A nanobody against an IclR-type helix-turn-helix protein

The starting design was a nanobody set against an HTH IclR-type domain-containing protein from Syntrophorhabdus sp. PtaB.Bin047. All structures and binding outcomes described here were computed, not measured.

Target sequence: MEQKKQRDYTIEVVDNAVTILLALGVPEYIQLSLKEISTTLNISSNITFRVLKTLEKRQLVEEVNGKWQVLPRTLSSPIPLPFSHDR

Starting nanobody: EVQLQASGGGLVQAGGSLRLSCAASRSISSFISMGWYRQAPGKQRELVASINNDGSIYYPDSVKGRFAISRDNAENTVYLQMNSLKPEDTAVYYCNTVDYNRRFFWGQGTQVTVSS

Modelled complex:
């Protein structure tokens, strides 16, 4: 794989947070429980929980009836996400 | 690029069964997870079954014991066997895959209608 020799600047916990946020809102808005996120993305439950609570603190996601979803204004920001698709 | 084709939906009486199929344009062993979601009018899309590359399977409580996900690597196909169907299972069902870059891919939906 020709990409193997490039420097990897990934910060794993940041990558997990962005991955979870995009999964909940791009291209479709979905709701997933903690266990569903952990299972679907293959991220440990402990890391998934801490990421979700961090995103919640920053008002990017919310928990409703045991399921997590993006807050509506997260993807309608005046500065659009580079990979997001408007609703 | 991944193309997913879902089929097998239809009208069934309560207590009946349906089997959904999802054919992938690429080897299904190349995904970290595959799953089925459903969306009823006015509701958000929700997971009803997933199977990971390591073979682990998940169901939410609303369908556990009634639905079964499986896959056939030779046919590049994921299945959802739905038994003991209830009117509240009425929805459009979508198959989904997640690649190793954790990107979600969706098929077009197939309608399942359960009459009382």
């Amino acid at each position: 794989m020709e990409q193997k020799k490039q420097r990897d600047y990934t910060i794993e916990v940041v990558d997990n947070a962005v991955t979870i946020l995009l999964a909940l809102g791009v291209p479709e808005y979905i709701q997933l429980s903690l266990k569903e996120i952990s299972t679907t993305l293959n991220i440990s439950s402990n890391i998934t929980f801490r990421v979700l609570k961090t995103l919640e603190k920053r008002q990017l996601v919310e928990e409703v009836n045991g399921k997590w979803q993006v807050l509506p204004r997260t993807l309608s920001s005046p500065i659009p996400l580079p990979f997001s698709h408007d609703r | 690029e991944v193309q997913l084709q879902a089929s097998g939906g239809g009208l069934v009486q309560a207590g009946g069964s349906l089997r959904l199929s999802c054919a992938a344009s690429r080897s299904i062993s190349s995904f970290i997870s595959m799953g089925w979601y459903r969306q009823a009018p006015g509701k958000q899309r929700e997971l009803v079954a997933s199977i990971n590359n390591d073979g682990s399977i998940y169901y939410p409580d609303s369908v556990k014991g009634r639905f079964a996900i499986s896959r056939d690597n030779a046919e590049n196909t994921v299945y959802l066997q739905m038994n003991s169907l209830k009117p509240e299972d009425t929805a459009v069902y979508y198959c989904n895959t997640v690649d190793y870059n954790r990107r979600f891919f969706w098929g077009q939906g197939t309608q399942v209608t359960v009459s009382s």

Residues are numbered sequentially along each chain, without an antibody numbering scheme. The nanobody's CDR1 and CDR2 lay along the target helix running through Lys35 to Leu41. CDR3 reached from that helix to another, bearing Asn16, Thr19 and Ala23. The framework also took part: the binder's Tyr37, Gln44, Arg45 and Trp106 met the target loop from Pro27 to Leu32, and its Leu47 rested on the target's Glu36. This design served as the first lead.

The first variant carried Asn101→Ser, at a CDR3 position with no steady target contact. The model suggested that the swap left recognition about the same. Serine found no partner either, which probably explains the indifference, and it was not kept.

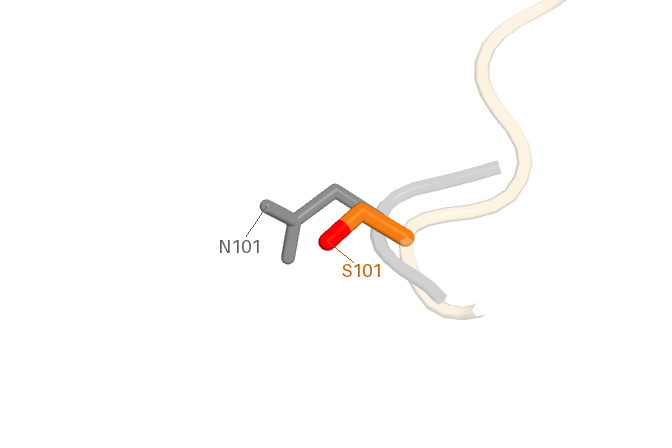
Asn101→Ser, with the old side chain gray and the new one orange; target residues, blue in these close-ups, are too distant to appear. The close-ups each come from a single predicted structure, whose polar contacts are dashed; the text counts only contacts that most of the models share.

Next came Tyr58→Asp/Phe104→Val. In CDR2, Tyr58 had packed on the target's Lys35 and Glu36 and hydrogen-bonded to the latter; in CDR3, Phe104 had lain against Ala23, Thr40 and Leu41. With both swaps in place, predicted binding fell steeply, and no reliable bound arrangement emerged. Aspartate may have repelled Glu36, and valine may have left a hydrophobic patch unfilled, but their effects could not be separated.

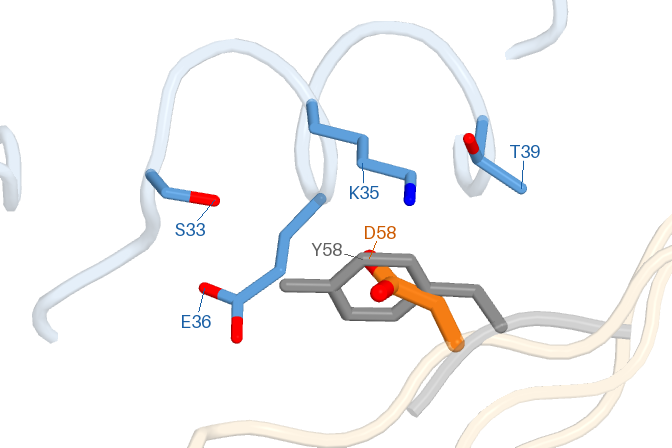
Tyr58→Asp beside the target's Lys35, Glu36 and Thr39.

Ser33→Asn changed a CDR1 residue that touched the target's Thr40 and hydrogen-bonded to its backbone. The swap was a probable improvement in modelled binding, and the variant became the current lead. Asn33 still packed on Thr40 but lacked the hydrogen bond, while the binder's Leu47 picked up the target's Leu32. These contacts offered no clear explanation for the gain.

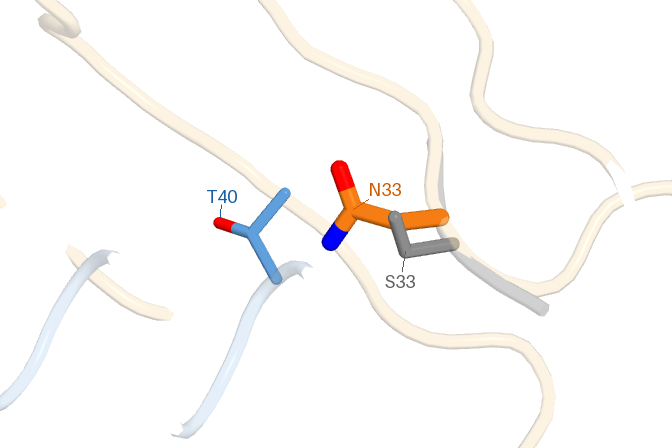
Ser33→Asn beside the target's Thr40.

Ser30→Arg/Tyr58→Leu paired a CDR1 position that had no regular partner with the tyrosine on the target's Lys35 and Glu36. The predicted change in binding was negligible, and the lead stood. Arg30 engaged nothing steadily. Leu58 gave up the hydrogen bond but packed on Lys35, Glu36 and Thr39, suggesting that nonpolar contact along this helix could substitute for it.

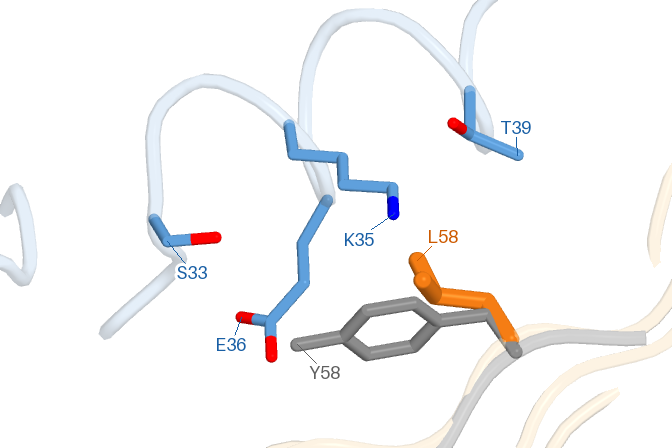
Tyr58→Leu beside the target's Lys35, Glu36 and Thr39.

Ser56→Thr/Tyr100→Leu altered residues in CDR2 and CDR3 that had no lasting hold on the target. When these swaps were put into the binder, predicted affinity held, and neither was retained. The replacements likewise lacked steady contacts, so both positions seemed peripheral to recognition.

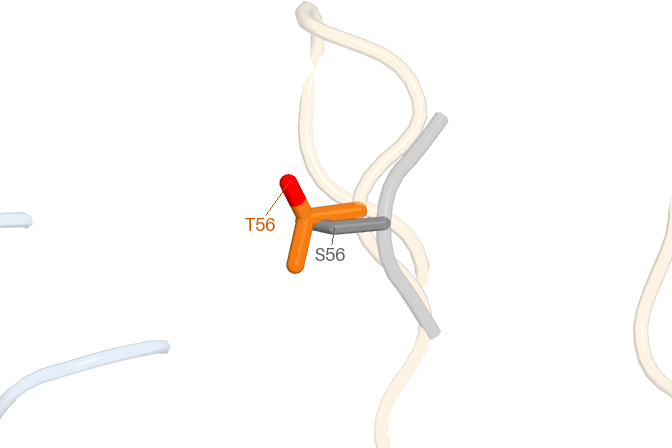
Ser56→Thr, with no target residue near enough to be drawn.

In Ile32→Val/Asn52→Pro, the CDR1 isoleucine had packed on the target's Leu41, while the CDR2 asparagine only grazed Thr39. The computed verdict was impairment, and the pair was dropped. Val32 touched Asn42 instead, and Pro52 made no stable contact. The binder's Arg102 gained a salt bridge to Asp15 but lost hydrogen bonds to the backbone of Leu41 and Asn42. Either the smaller side chain or the rigid proline could have unsettled the fit at the helix end.

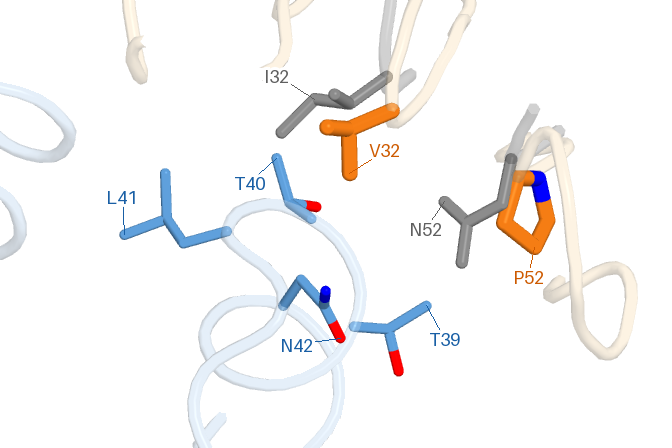
Ile32→Val/Asn52→Pro near the target's Thr39, Thr40, Leu41 and Asn42.

Tyr58→His/Phe104→Tyr replaced the binder's ring on Lys35 and Glu36 and its ring on Ala23, Thr40 and Leu41. The model suggested that the pair severely hindered recognition, and it could not place the nanobody with confidence. A hydroxyl at position 104 may have been costly to bury among nonpolar groups, though histidine may also have covered the helix poorly. Neither swap was kept.

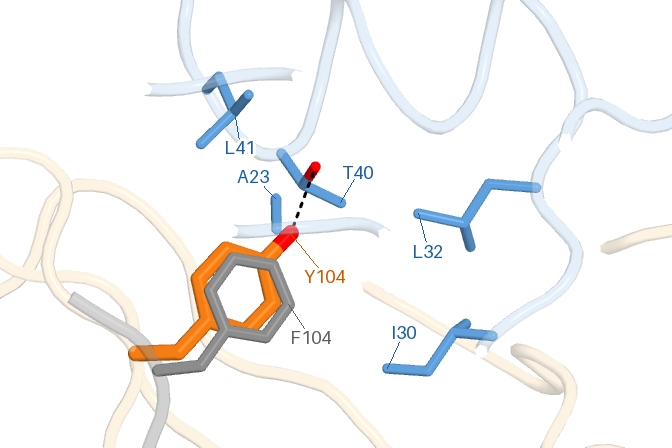
Phe104→Tyr among the target's Ala23, Ile30, Leu32, Thr40 and Leu41.

Asn33→Glu returned to the CDR1 residue resting on the target's Thr40. With glutamate in place, predicted binding dropped sharply, leaving no trustworthy complex, and the lead kept its asparagine. Serine and asparagine are short and neutral; a longer, charged side chain may have crowded the site or faced backbone carbonyls at the end of the helix.

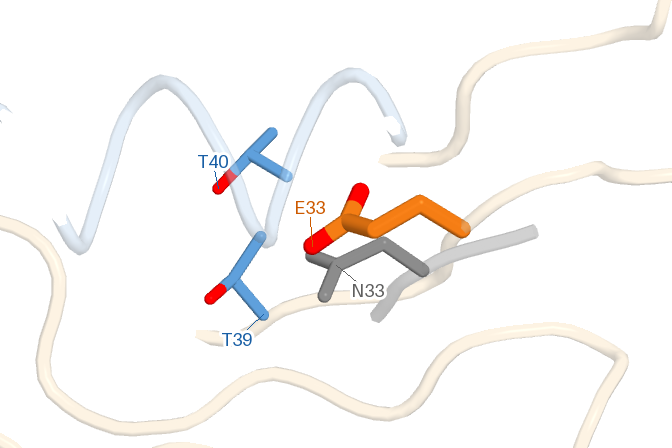
Asn33→Glu near the target's Thr39 and Thr40.

Tyr58→Leu/Val98→Phe changed the tyrosine on the target's Lys35 and Glu36 along with a CDR3 valine that just brushed Thr40 and Leu41. The pair was a probable improvement in predicted binding and entered the current lead. Leu58 again spanned Lys35, Glu36 and Thr39, and Phe98 reached Thr19 and Leu41, bridging the helices. The binder's Arg102 formed a salt bridge with Asp15, while its Arg45 lost one with Glu28. Since Leu58 had been neutral alongside Arg30, better filling by Phe98 was a plausible cause, although that swap was never tested alone.

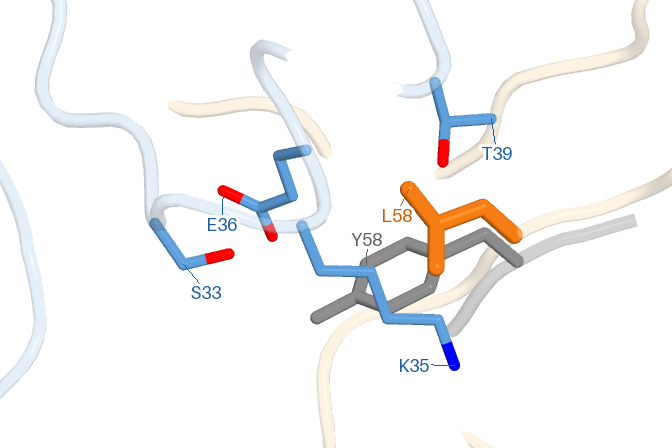
Tyr58→Leu along the target helix at Lys35, Glu36 and Thr39.

Ser50→Pro altered a CDR2 residue at the fringe of the target's Thr40. The computed change in binding was essentially none, and serine stayed. Pro50 packed on Thr40, but the binder's Arg45 lost its backbone hydrogen bond to Gln31, so gains and losses may have cancelled.

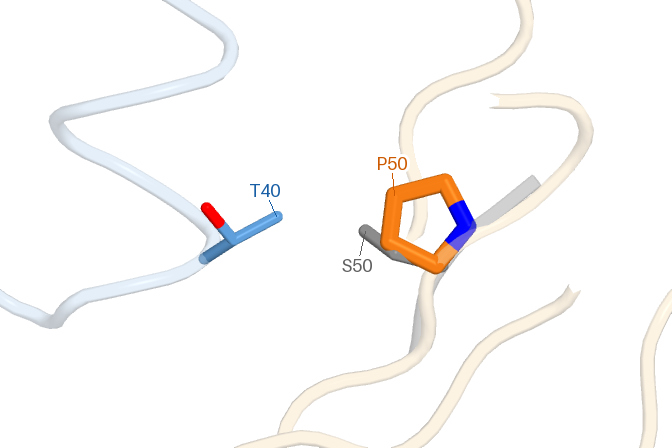
Ser50→Pro beside the target's Thr40.

Ile32→Glu/Ile57→Thr replaced a CDR1 isoleucine that by now lay against the target's Asn42, and a CDR2 isoleucine with no steady partner. When the pair was put into the binder, predicted affinity rose, and both swaps passed into the current lead. Glu32 kept the contact with Asn42 and added a hydrogen bond, while the binder's Arg102 came to pack on Ile43. A carboxylate can accept a hydrogen bond from an amide, which may explain the gain, but a contribution from Thr57 could not be excluded even though it stayed clear of the target.

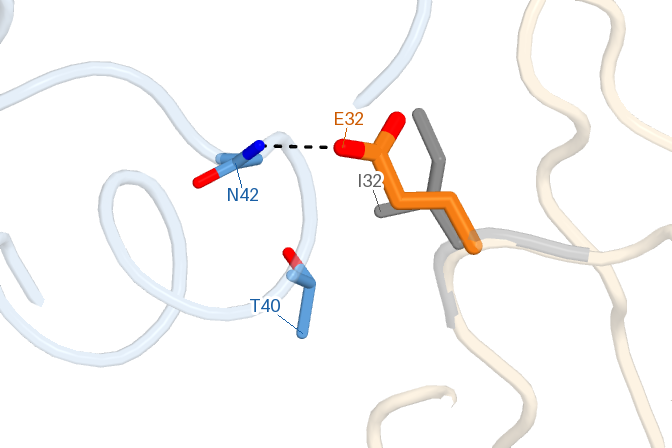
Ile32→Glu near the target's Thr40 and Asn42.

Arg102→Ile replaced a CDR3 side chain that formed a salt bridge with the target's Asp15, hydrogen-bonded to Asn16 and packed on Thr19 and Ile43. The predicted verdict was severe impairment, with no dependable binding geometry, so arginine remained. Isoleucine has neither the reach nor the charged, hydrogen-bonding tip that this site apparently needed.

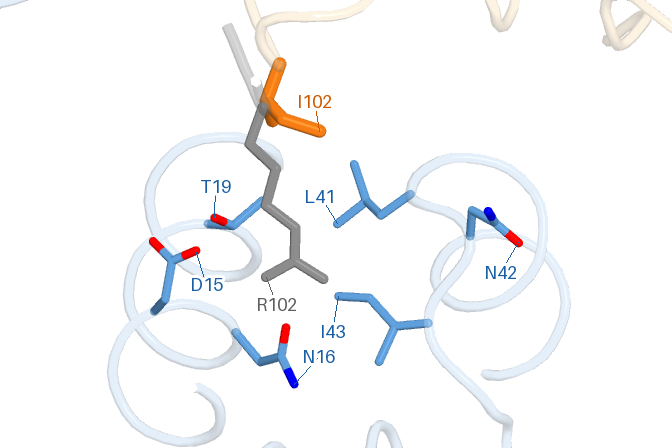
Arg102→Ile near the target's Asp15, Asn16, Thr19 and Ile43.

Asn33→Gln/Leu58→Gln changed the binder's contact with Thr40 and its cover over Lys35, Glu36 and Thr39. The model suggested that the swaps greatly hindered recognition, and the lead was unchanged. Gln33 still touched Thr40; Gln58 retained Glu36 and Thr39 and hydrogen-bonded to Thr40, but let go of Lys35. Extra length at position 33, as with glutamate, or lost nonpolar packing at 58 may have outweighed the new bond.

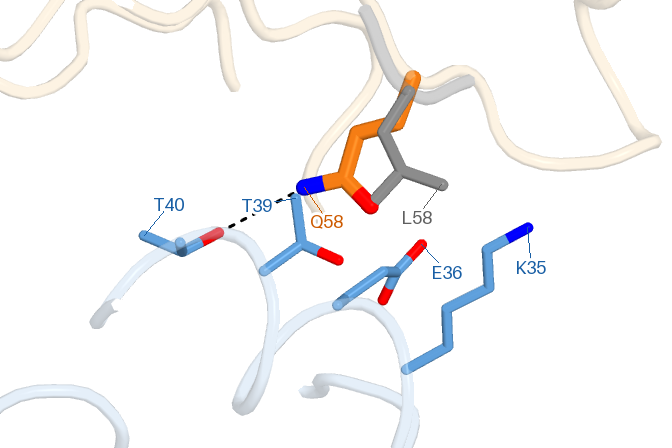
Leu58→Gln beside the target's Lys35, Glu36, Thr39 and Thr40.

Ser50→Phe put a large ring where serine had scarcely reached the target's Thr40. With it in place, predicted binding stayed level, and it was not adopted. Phe50 packed on Thr39 and Thr40, while the binder's Glu32 and Asn33 lost packing on Asn42 and Thr40, respectively. As with proline, added contact here seemed to be offset elsewhere.

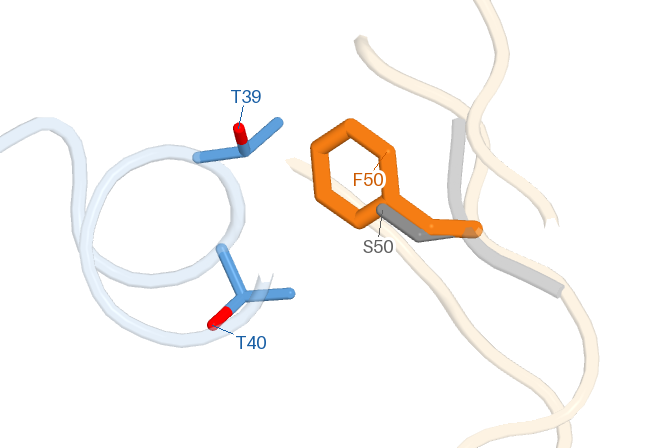
Ser50→Phe beside the target's Thr39 and Thr40.

Asn52→Leu/Leu58→Gln changed CDR2 residues of which the first skimmed the target's Thr39 and the second covered Lys35, Glu36 and Thr39. The pair was a probable impairment of modelled binding and was set aside. Leu52 packed on Thr39, and Gln58 again traded contact with Lys35 for a hydrogen bond to Thr40. This recurrence cast suspicion on Gln58, though the other variant lacking Asn52 had also lost ground.

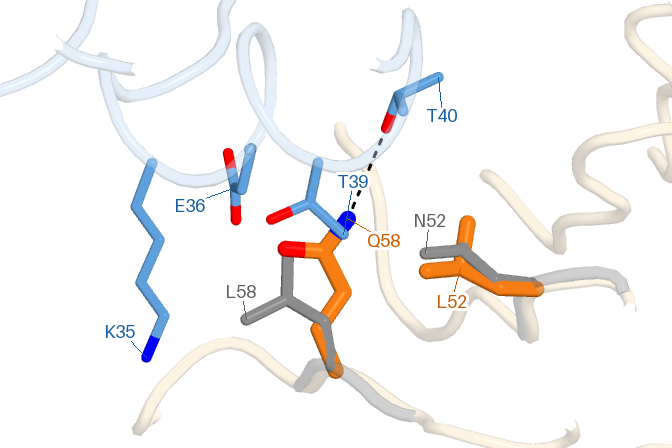
Asn52→Leu/Leu58→Gln along the target's Lys35, Glu36, Thr39 and Thr40.

Phe98→Met exchanged the CDR3 ring lying on the target's Thr19 and Leu41 for a flexible chain. The predicted change in binding was close to none, and phenylalanine stayed. Met98 held only Leu41, and the binder's Phe104 lost contact with Leu22. A sizeable hydrophobic group apparently sufficed, aromatic or not.

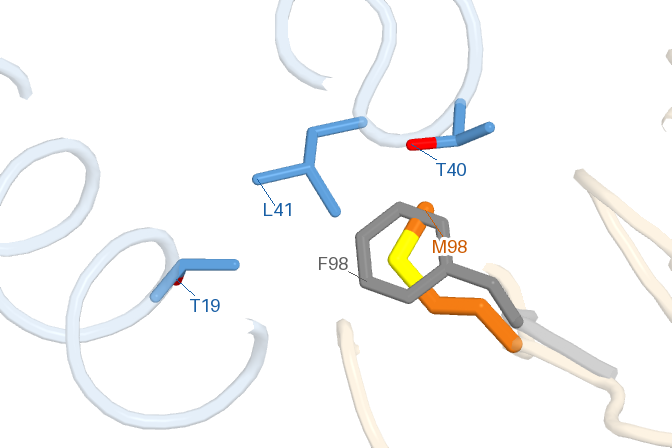
Phe98→Met near the target's Thr19, Thr40 and Leu41.

Arg102→Tyr revisited the CDR3 residue engaging the target's Asp15, Asn16, Thr19 and Ile43. When tyrosine was put into the binder, predicted affinity fell a long way. Tyr102 packed on Thr19 and Leu41 and hydrogen-bonded to the Leu41 backbone, but the links to Asp15 and Asn16 vanished, as did the contacts of the binder's Glu32 with Asn42. Taken with isoleucine, this suggested that bulk could not replace arginine's charge and hydrogen bonding.

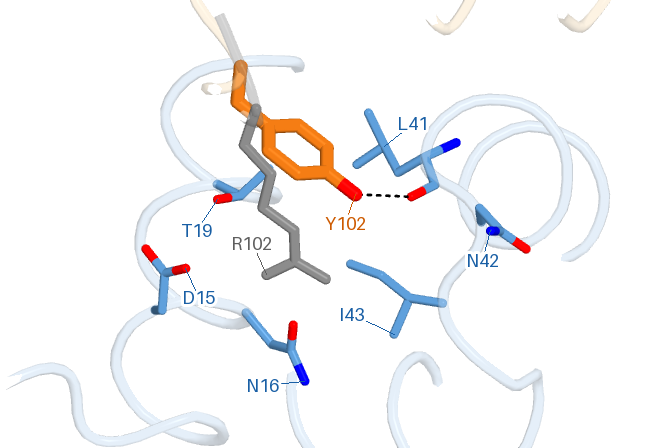
Arg102→Tyr near the target's Asp15, Asn16, Thr19 and Leu41.

The best design overall therefore carried Ile32→Glu/Ser33→Asn/Ile57→Thr/Tyr58→Leu/Val98→Phe. It was predicted to bind far better than the start, through a confidently modelled interface.

Final nanobody: EVQLQASGGGLVQAGGSLRLSCAASRSISSFENMGWYRQAPGKQRELVASINNDGSTLYPDSVKGRFAISRDNAENTVYLQMNSLKPEDTAVYYCNTFDYNRRFFWGQGTQVTVSS

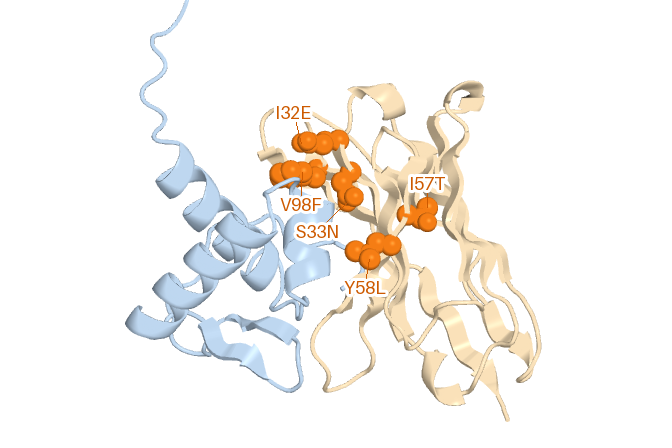
The final complex, with the target pale blue, the binder pale orange and side chains that differ from the start as orange spheres.

Against this target, the predictions favored a hydrophobic center with polar partners at its edge. Binder position 102 called for arginine, reaching the target's Asp15 and Asn16. Phe104 and a sizeable nonpolar residue at 98, phenylalanine or methionine, covered the patch formed by Thr19, Leu22, Ala23 and Leu41. Leucine or tyrosine at 58 suited the helix face at Lys35 and Glu36. Position 33 did best with asparagine against Thr40, and glutamate at 32 offered a hydrogen bond to Asn42. The framework's Tyr37, Gln44, Arg45 and Trp106 held the target loop around Ile30, and Leu47 met Glu36, though none of these was varied.

The predictions argued against isoleucine or tyrosine at binder position 102 and glutamate at 33. On the weaker evidence of paired swaps, they also discouraged glutamine at 33, aspartate, histidine or glutamine at 58, and replacing Asn52 or Phe104. Added packing at 50 brought no predicted benefit, nor did variants with swaps at the non-contacting positions 30, 56, 100 and 101.